Q: The target is a biotin carboxyl carrier protein from Bacillaceae, possibly one domain of it, and the binder is an antibody Fv.

Target: MLKPIHAIECAQNGTIEQVYIQKNSYVYEWERLFLVKTEDGKLIDVSIGASGHITEINVTAGDPINGKLPLALLQDDFVITGSD

Starting design: VH: QVQLVQSGAEVKKPGSSVKVSCKASGGTYTNLAIGWVRQAPGQGLEWVGSVEISDGTTNYARKFQGRVTITADKSSNIAYMELTSLRFEDTAVYYCARAFNGGLRDDGEYYLSGLNVWGQGTTVTVSS VL: QSALTQPPSASGSPGQSVTISCTGTYNDIGDDEYLSWYQQHAGKVPKLMIFEASRRLSGVPDRFSGSKSGNTASLTVSGLQAEDEADYYCSSYDSSLKTFVFGGGTKLTVL

A model of the two together, with the target as the first chain:
């Protein structure tokens, strides 16, 4: 059983306001990964219900985005992590 | 936010070569596509080619195939454009620009949507 | 000759609307996701205005709008202002060659 890669996505069109992660960052379930400003001006957090290492970041602050773009890729580590 | 800073102006003789640099700084990313666009005096924008800094993959406009080499130094986030066998009509401002990702195609390839960050331009003058 | 054809010039008076066309010259202009528009004031670097045929980049006034119908993309500038005087370029990304192409540009004059 292998769970290699998750795409981190945002269904809404918008602009990347902030990137909280770096290449090879370890991230926990539901950690804030991106801040997105939607086209109607709302700020939303992007997170995922998996943990592991960030292998790819395809956006930077100021970039426009849409729902077809994986913002980043996460390599799952199969470990259910809790917050400290 | 990503910023692009280019090397300074060049004056070159016909038949020589020029190499222009473009340093990307700021922002957080692993993939960064840098395109090169030139503009001769009084003329329009003209695509030269691109490089993906993370892996060095390049694509050149047909017009420049054989005379242009675009390279990248991943460790320093610098892209380079070298144009050889310079002619008077190569006199232009050469811009680098960040091409942002538009999405993932059905074949698994990312495509580029537009040029959202531009360098300040590098004037190359070919004069005898 | 560019694969994208634009009129070389356009003009209007303050408050009017002006539409600049961009037509595929040899082949179809392509899908919406590949189409963009750039503004360049004299002596300045180009600026992305519209992408995906009709999406405005953050900070671009809503009087700039883009559309596509058939083989023609259009940039419409409504409520024309003096600062809109600039050169405008359409662009298309060729996803098979992984290259951009630009139209020849349109000089917009505000009378």
């Amino acid at each position: 059983m292998l769970k290699p890669i998750h795409a981190i996505e945002c269904a809404q069109n918008g602009t990347i306001e902030q990137v909280y992660i770096q290449k090879n960052s370890y991230v926990y379930e539901w950690e804030r990964l991106f801040l997105v400003k939607t086209e109607d001006g709302k700020l939303i957090d992007v997170s995922i219900g998996a943990s592991g290492h960030i292998t790819e970041i395809n956006v930077t602050a100021g970039d426009p985005i849409n729902g077809k773009l994986p913002l980043a890729l996460l390599q799952d580590d199969f470990v259910i992590t809790g917050s400290d | 936010q990503v910023q692009l800073v280019q090397s300074g102006a060049e004056v070159k003789k016909p038949g020589s070569s020029v190499k222009v640099s473009c340093k990307a700084s700021g922002g957080t990313y692993t993939n960064l596509a840098i395109g090169w666009v030139r503009q001769a005096p009084g003329q329009g924008l003209e695509w030269v080619g691109s490089v993906e800094i993370s892996d060095g993959t390049t694509n050149y406009a047909r017009k420049f195939q054989g005379r242009v080499t675009i390279t990248a130094d991943k460790s320093s986030n610098i892209a380079y454009m070298e144009l050889t066998s310079l002619r008077f009509e190569d006199t232009a401002v050469y811009y680098c620009a960040r091409a942002f990702n538009g999405g993932l195609r059905d074949d698994g390839e990312y495509y580029l949507s537009g040029l959202n960050v531009w360098g300040q331009g590098t004037t190359v003058t070919v004069s005898s | 000759q560019s694969a994208l054809t634009q009129p070389p010039s356009a003009s209007g008076s303050p408050g009017q609307s002006v539409t600049i066309s961009c037509t595929g010259t040899y082949n179809d202009i392509g899908d919406d996701e590949y189409l963009s528009w750039y503004q360049q004031h004299a002596g300045k670097v180009p600026k992305l205005m519209i992408f995906e045929a009709s999406r405005r980049l953050s900070g671009v006034p809503d009087r700039f709008s883009g559309s596509k119908s058939g083989n023609t993309a259009s940039l419409t500038v409504s409520g024309l202002q003096a600062e809109d005087e600039a050169d405008y370029y359409c662009s298309s990304y060729d996803s098979s060659l992984k290259t951009f192409v630009f139209g020849g540009g349109t000089k917009l004059t505000v009378l």

How does this design sit?

A: With each chain numbered sequentially, heavy-chain CDR-H1 lies along target E56 to T60, and CDR-H3 covers target N58 and much of D63 to P70. Light-chain CDR-L2 reaches target N13, E39 and P64 to N66. These structures and all the binding outcomes are predictions, with no measured affinities behind them.

Q: Call the best design so far the template, and compare each candidate with it. What does heavy-chain N31V do?

A: Computed binding goes down sharply. In CDR-H1, N31 hydrogen-bonds to target N58 and pairs backbones with target I57. Valine has no polar side chain to offer N58, a plausible cause, though the candidate cannot be placed reliably.

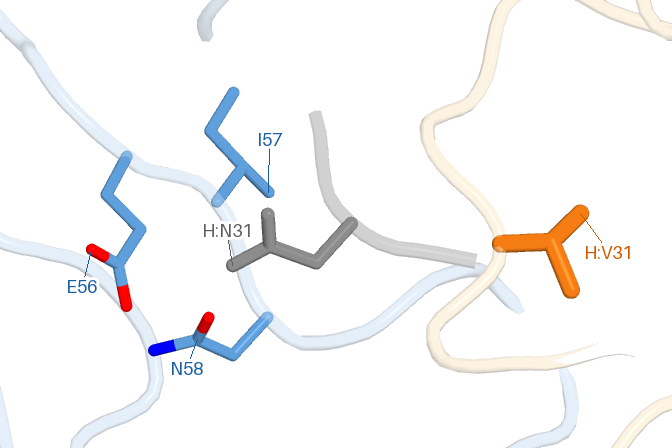
Heavy-chain N31V laid onto the template's pose, with the old side chain gray, the new one orange, and target E56, I57 and N58 blue. Dashes in these pictures mark polar contacts in a single prediction; a bond that most other predictions lack is treated as absent in the text.

Q: And light-chain F51M?

A: It is predicted to bind far more weakly. This framework phenylalanine rests against target P64, and aromatic faces generally suit proline rings. Flexible methionine may be a poor substitute, but its pose is too uncertain to tell.

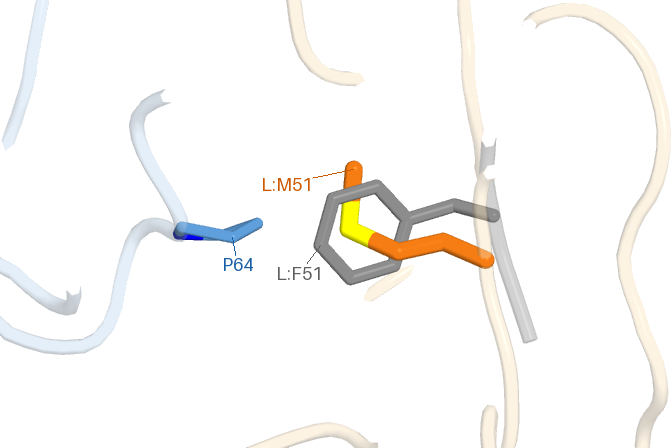
Light-chain F51M beside target P64.

Q: What about heavy-chain R98F?

A: The predicted effect is strongly negative. R98 in CDR-H3 forms a salt bridge with target D63. No dependable pose emerges for the candidate, but phenylalanine cannot supply that charge.

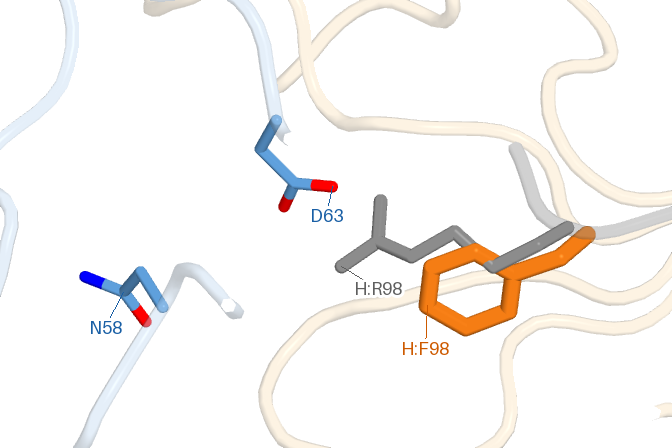
Heavy-chain R98F with target N58 and D63.

Q: How does heavy-chain Y110I fare?

A: It is predicted to bind much worse. This CDR-H3 tyrosine hydrogen-bonds to target E56 and N58 and lies against N58, L69 and P70. Isoleucine keeps only the L69 contact, and heavy-chain N31 loses its backbone pairing with target I57.

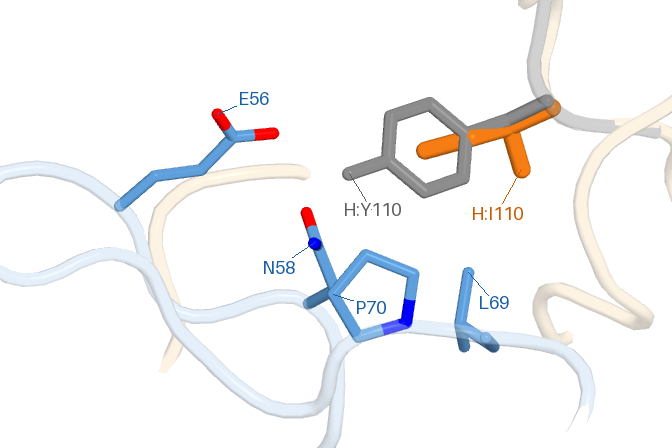
Heavy-chain Y110I with target E56, N58, L69 and P70.

Q: What happens with heavy-chain G103W?

A: Computed binding falls steeply. The CDR-H3 glycine only grazes target K68 and L69. Tryptophan leans on K68, but heavy-chain N101 loses its packing against target L69, and heavy-chain Y110 its hydrogen bond to target E56. The bulk probably disturbs the loop.

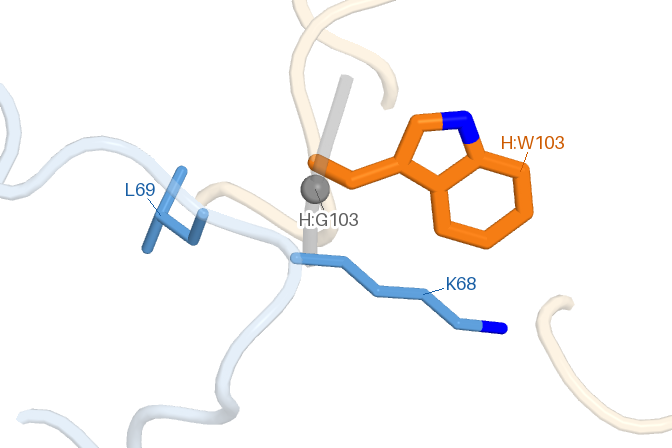
Heavy-chain G103W near target K68 and L69.

Q: And light-chain S58V?

A: This replacement is predicted to be beneficial, and the candidate becomes the template. The CDR-L2 serine hardly reaches target T15, whereas valine settles against it, probably because its methyl groups suit threonine's nonpolar surface.

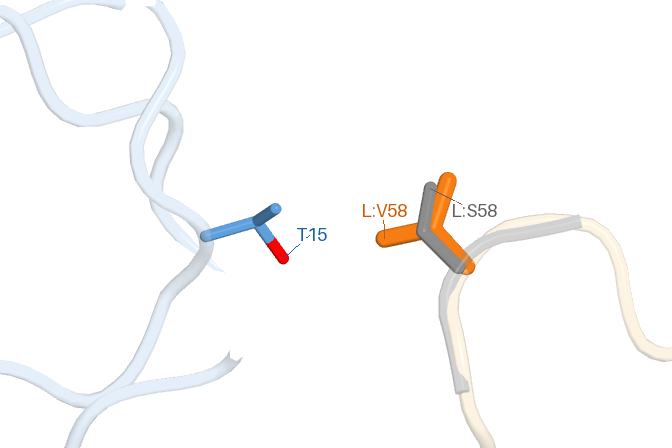
Light-chain S58V beside target T15.

Q: What does heavy-chain N116R do?

A: It is predicted to be strongly deleterious. N116 in CDR-H3 hydrogen-bonds to target D63. Arginine makes a salt bridge there, contacts target G62, and bonds to the backbones of target A61 and G62. These richer contacts do not explain the decline.

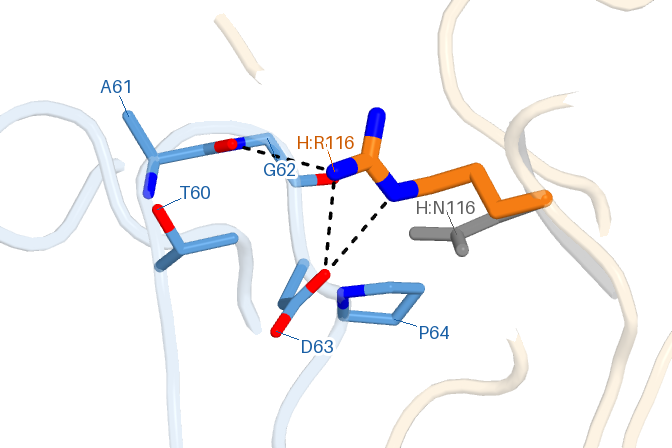
Heavy-chain N116R with target T60 through P64.

Q: How about light-chain R55I?

A: Predicted binding is far weaker. From CDR-L2, arginine lies against target N13, bonds to the backbones of target G14 and I65, and pairs with the charge of target E39. Short, nonpolar isoleucine merely brushes this patch. Contacts shift elsewhere too: light-chain E52 gains a salt bridge to target K68, while heavy-chain T30 and N31 lose their backbone pairing with target I57.

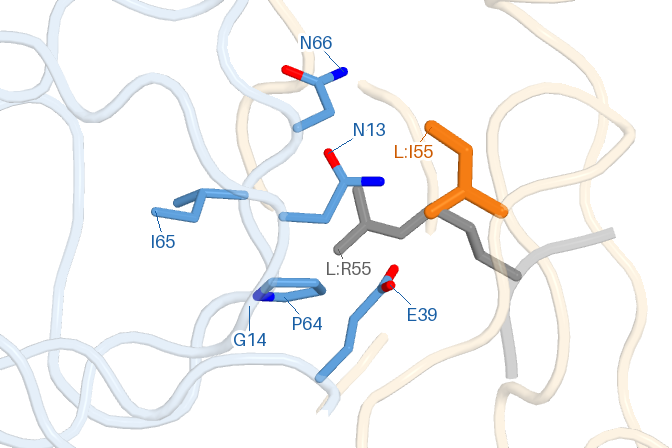
Light-chain R55I with target N13, G14, E39 and I65.

Q: And heavy-chain R98K?

A: Computed binding goes up, so K98 joins light-chain V58 in the template. Lysine keeps the salt bridge to target D63, which, alongside the phenylalanine result, suggests that positive charge matters here. Why lysine beats arginine is unclear from the contacts, especially as heavy-chain N31 loses its backbone bond with target I57.

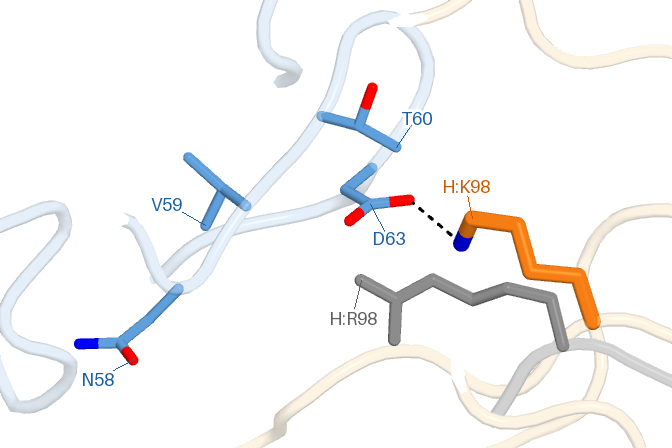
Heavy-chain R98K with target N58, V59, T60 and D63.

Q: What comes of heavy-chain G102R?

A: The candidate is predicted to bind far worse. The CDR-H3 glycine's backbone hydrogen-bonds to target N66. Arginine loses that bond and only skims target N58 and L69. Neighbouring heavy-chain N101 loses its hold on both, and heavy-chain T28 its bond to target T60.

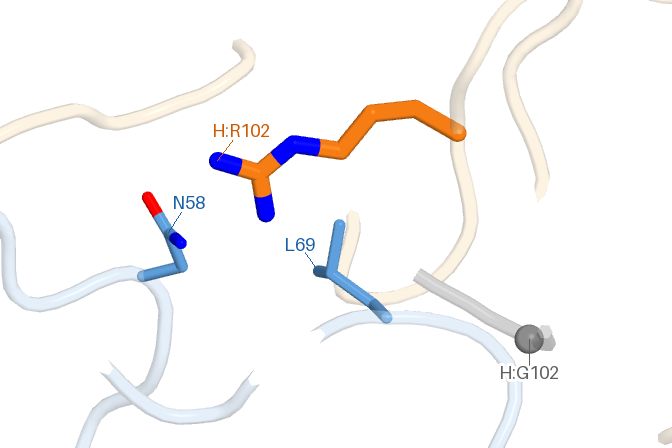
Heavy-chain G102R near target N58 and L69, with the template laid onto the new pose.

Q: And light-chain F51L?

A: The predicted effect is large and negative. Leucine still meets target P64, and heavy-chain K98 gains contact with target T60, so no lost contact accounts for it. Together with methionine, it suggests a preference for an aromatic ring.

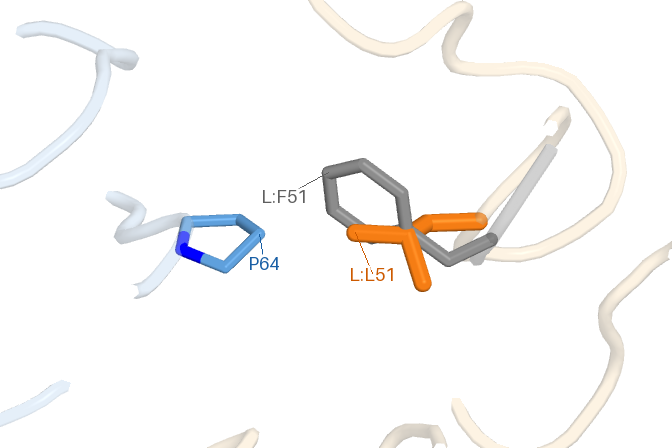
Light-chain F51L beside target P64.

Q: How does heavy-chain N101D compare?

A: Computed binding drops a long way. This CDR-H3 position keeps touching target L69 but loses its hydrogen bond to the backbone of target N58. Aspartate lacks asparagine's donor group, a likely reason.

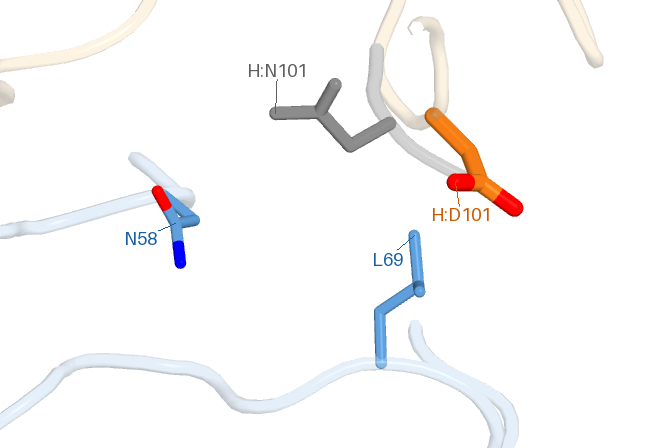
Heavy-chain N101D with target N58 and L69.

Q: What about heavy-chain G102L?

A: It is predicted to bind much more weakly. Leucine retains the backbone bond to target N66 and adds packing along target P64 to N66. However, heavy-chain F100, N101 and L104 lose contacts with target D63, N58 and P70, respectively. As with arginine, a large side chain here seems to displace its neighbours.

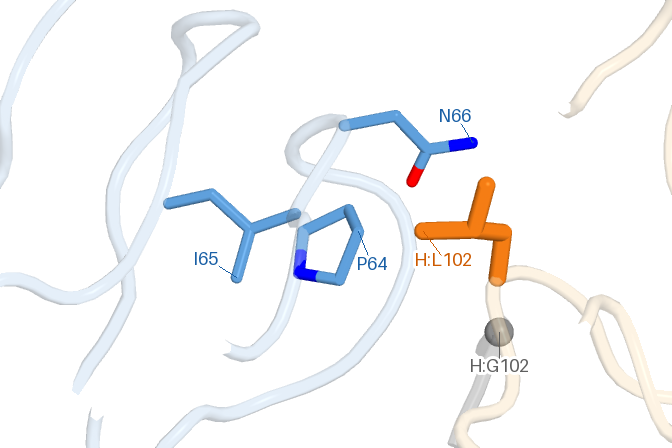
Heavy-chain G102L with target P64, I65 and N66.

Q: And heavy-chain Y110S?

A: This is predicted to be highly deleterious. Tyrosine's hydrogen bonds and packing vanish, and serine makes no lasting contact with the target. Since isoleucine also fares poorly, the position appears to need both the ring and the far-reaching hydroxyl.

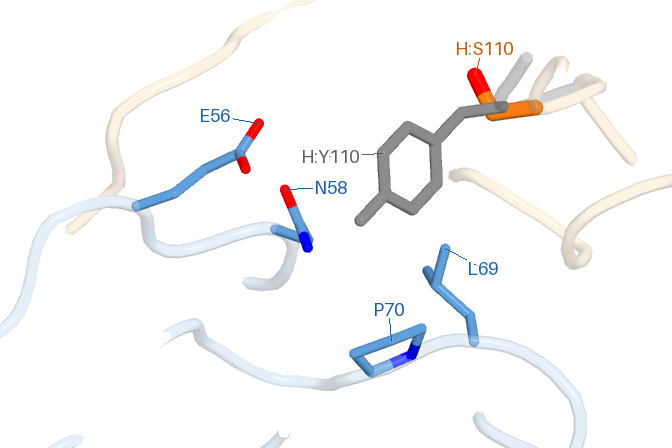
Heavy-chain Y110S with target E56, N58, L69 and P70.

Q: What does heavy-chain G27S do?

A: It is predicted to be about neutral, and the template stays. Either residue at this CDR-H1 position scarcely meets target T60. Heavy-chain T28 and T30 lose hydrogen bonds to target T60 and I57, while heavy-chain K98 gains packing against T60, perhaps compensating.

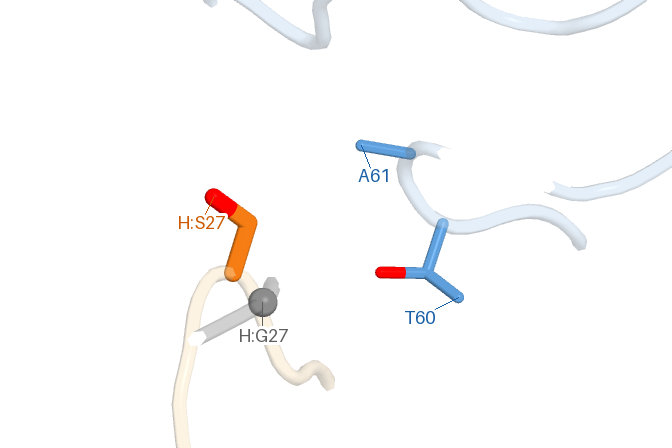
Heavy-chain G27S near target T60 and A61.

Q: How about heavy-chain N116D?

A: Computed binding goes down greatly. The modelled pose is unreliable, but aspartate would put a negative charge where asparagine bonds to acidic target D63, so repulsion is plausible. Charge cannot be the whole story, because arginine is also disfavored.

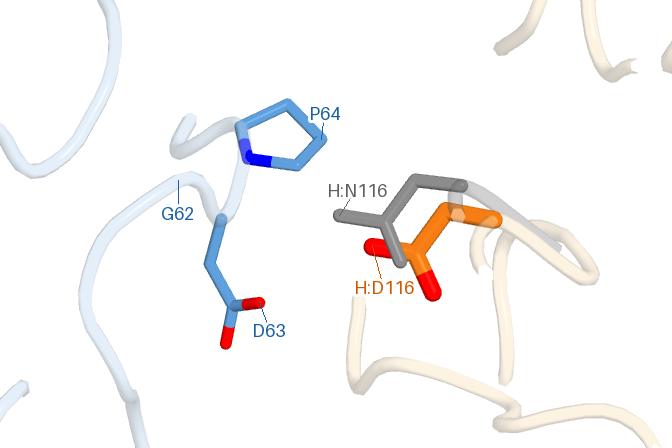
Heavy-chain N116D with target G62, D63 and P64.

Q: And heavy-chain F100L?

A: It is predicted to bind worse. Leucine touches target D63 and P64, as the CDR-H3 phenylalanine does, and heavy-chain N31 gains contacts with target E56 and I57. The contacts leave the loss unexplained, though a flat ring may fit better.

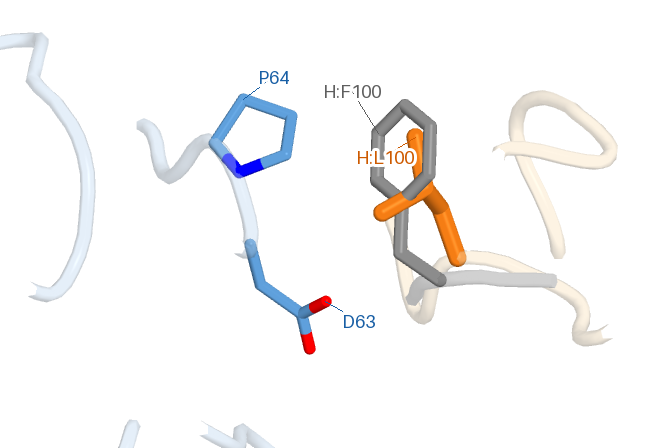
Heavy-chain F100L with target D63 and P64.

Q: What about heavy-chain F100M?

A: The predicted effect is negative. Methionine stays against target P64 but gives up D63, while heavy-chain N31 gains contacts with target E56. Leucine keeps D63 and still falls short, so the missing ring is the likelier shared cause.

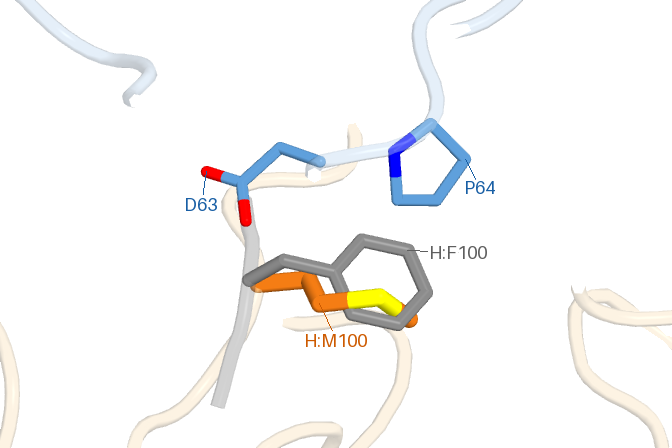
Heavy-chain F100M with target D63 and P64.

Q: Which design is best overall?

A: The one carrying light-chain S58V and heavy-chain R98K. It is predicted to bind far better than the starting design, and its interface is modelled with confidence.

Final design: VH: QVQLVQSGAEVKKPGSSVKVSCKASGGTYTNLAIGWVRQAPGQGLEWVGSVEISDGTTNYARKFQGRVTITADKSSNIAYMELTSLRFEDTAVYYCAKAFNGGLRDDGEYYLSGLNVWGQGTTVTVSS VL: QSALTQPPSASGSPGQSVTISCTGTYNDIGDDEYLSWYQQHAGKVPKLMIFEASRRLVGVPDRFSGSKSGNTASLTVSGLQAEDEADYYCSSYDSSLKTFVFGGGTKLTVL

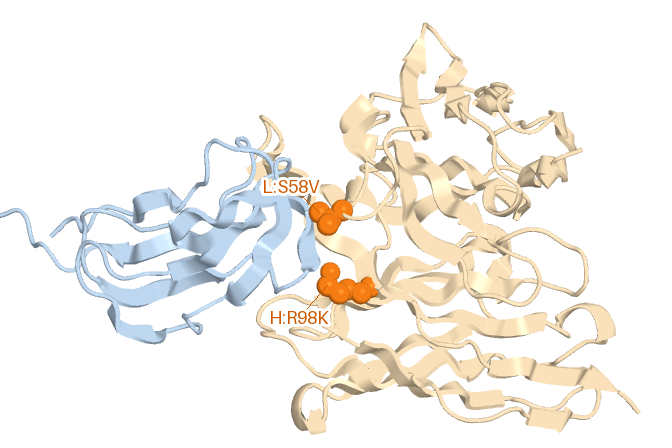
The whole final complex, with the target pale blue, the binder pale orange, and the side chains of light-chain V58 and heavy-chain K98 as orange spheres.

Q: What does this target want from a binder?

A: Around target D63, the predictions favor a positive charge at heavy-chain 98, preferably lysine, and neutral asparagine at heavy-chain 116. Against target P64, they favor aromatic rings at heavy-chain 100 and light-chain 51. Near target N58, they favor heavy-chain asparagines at 31 and 101 and tyrosine at 110, which also reaches target E56, L69 and P70. Light-chain R55 suits target E39 and the nearby backbone, and a small hydrophobic residue, light-chain V58, suits target T15.

They disfavor bulky replacements for heavy-chain G102 and G103, aspartate at heavy-chain 101 or 116, and trading the interface's aromatic rings for nonaromatic side chains. Extra contacts alone are a poor guide: heavy-chain R116, L102 and W103 each touch more of the target than the residue they replace, yet all lower computed binding.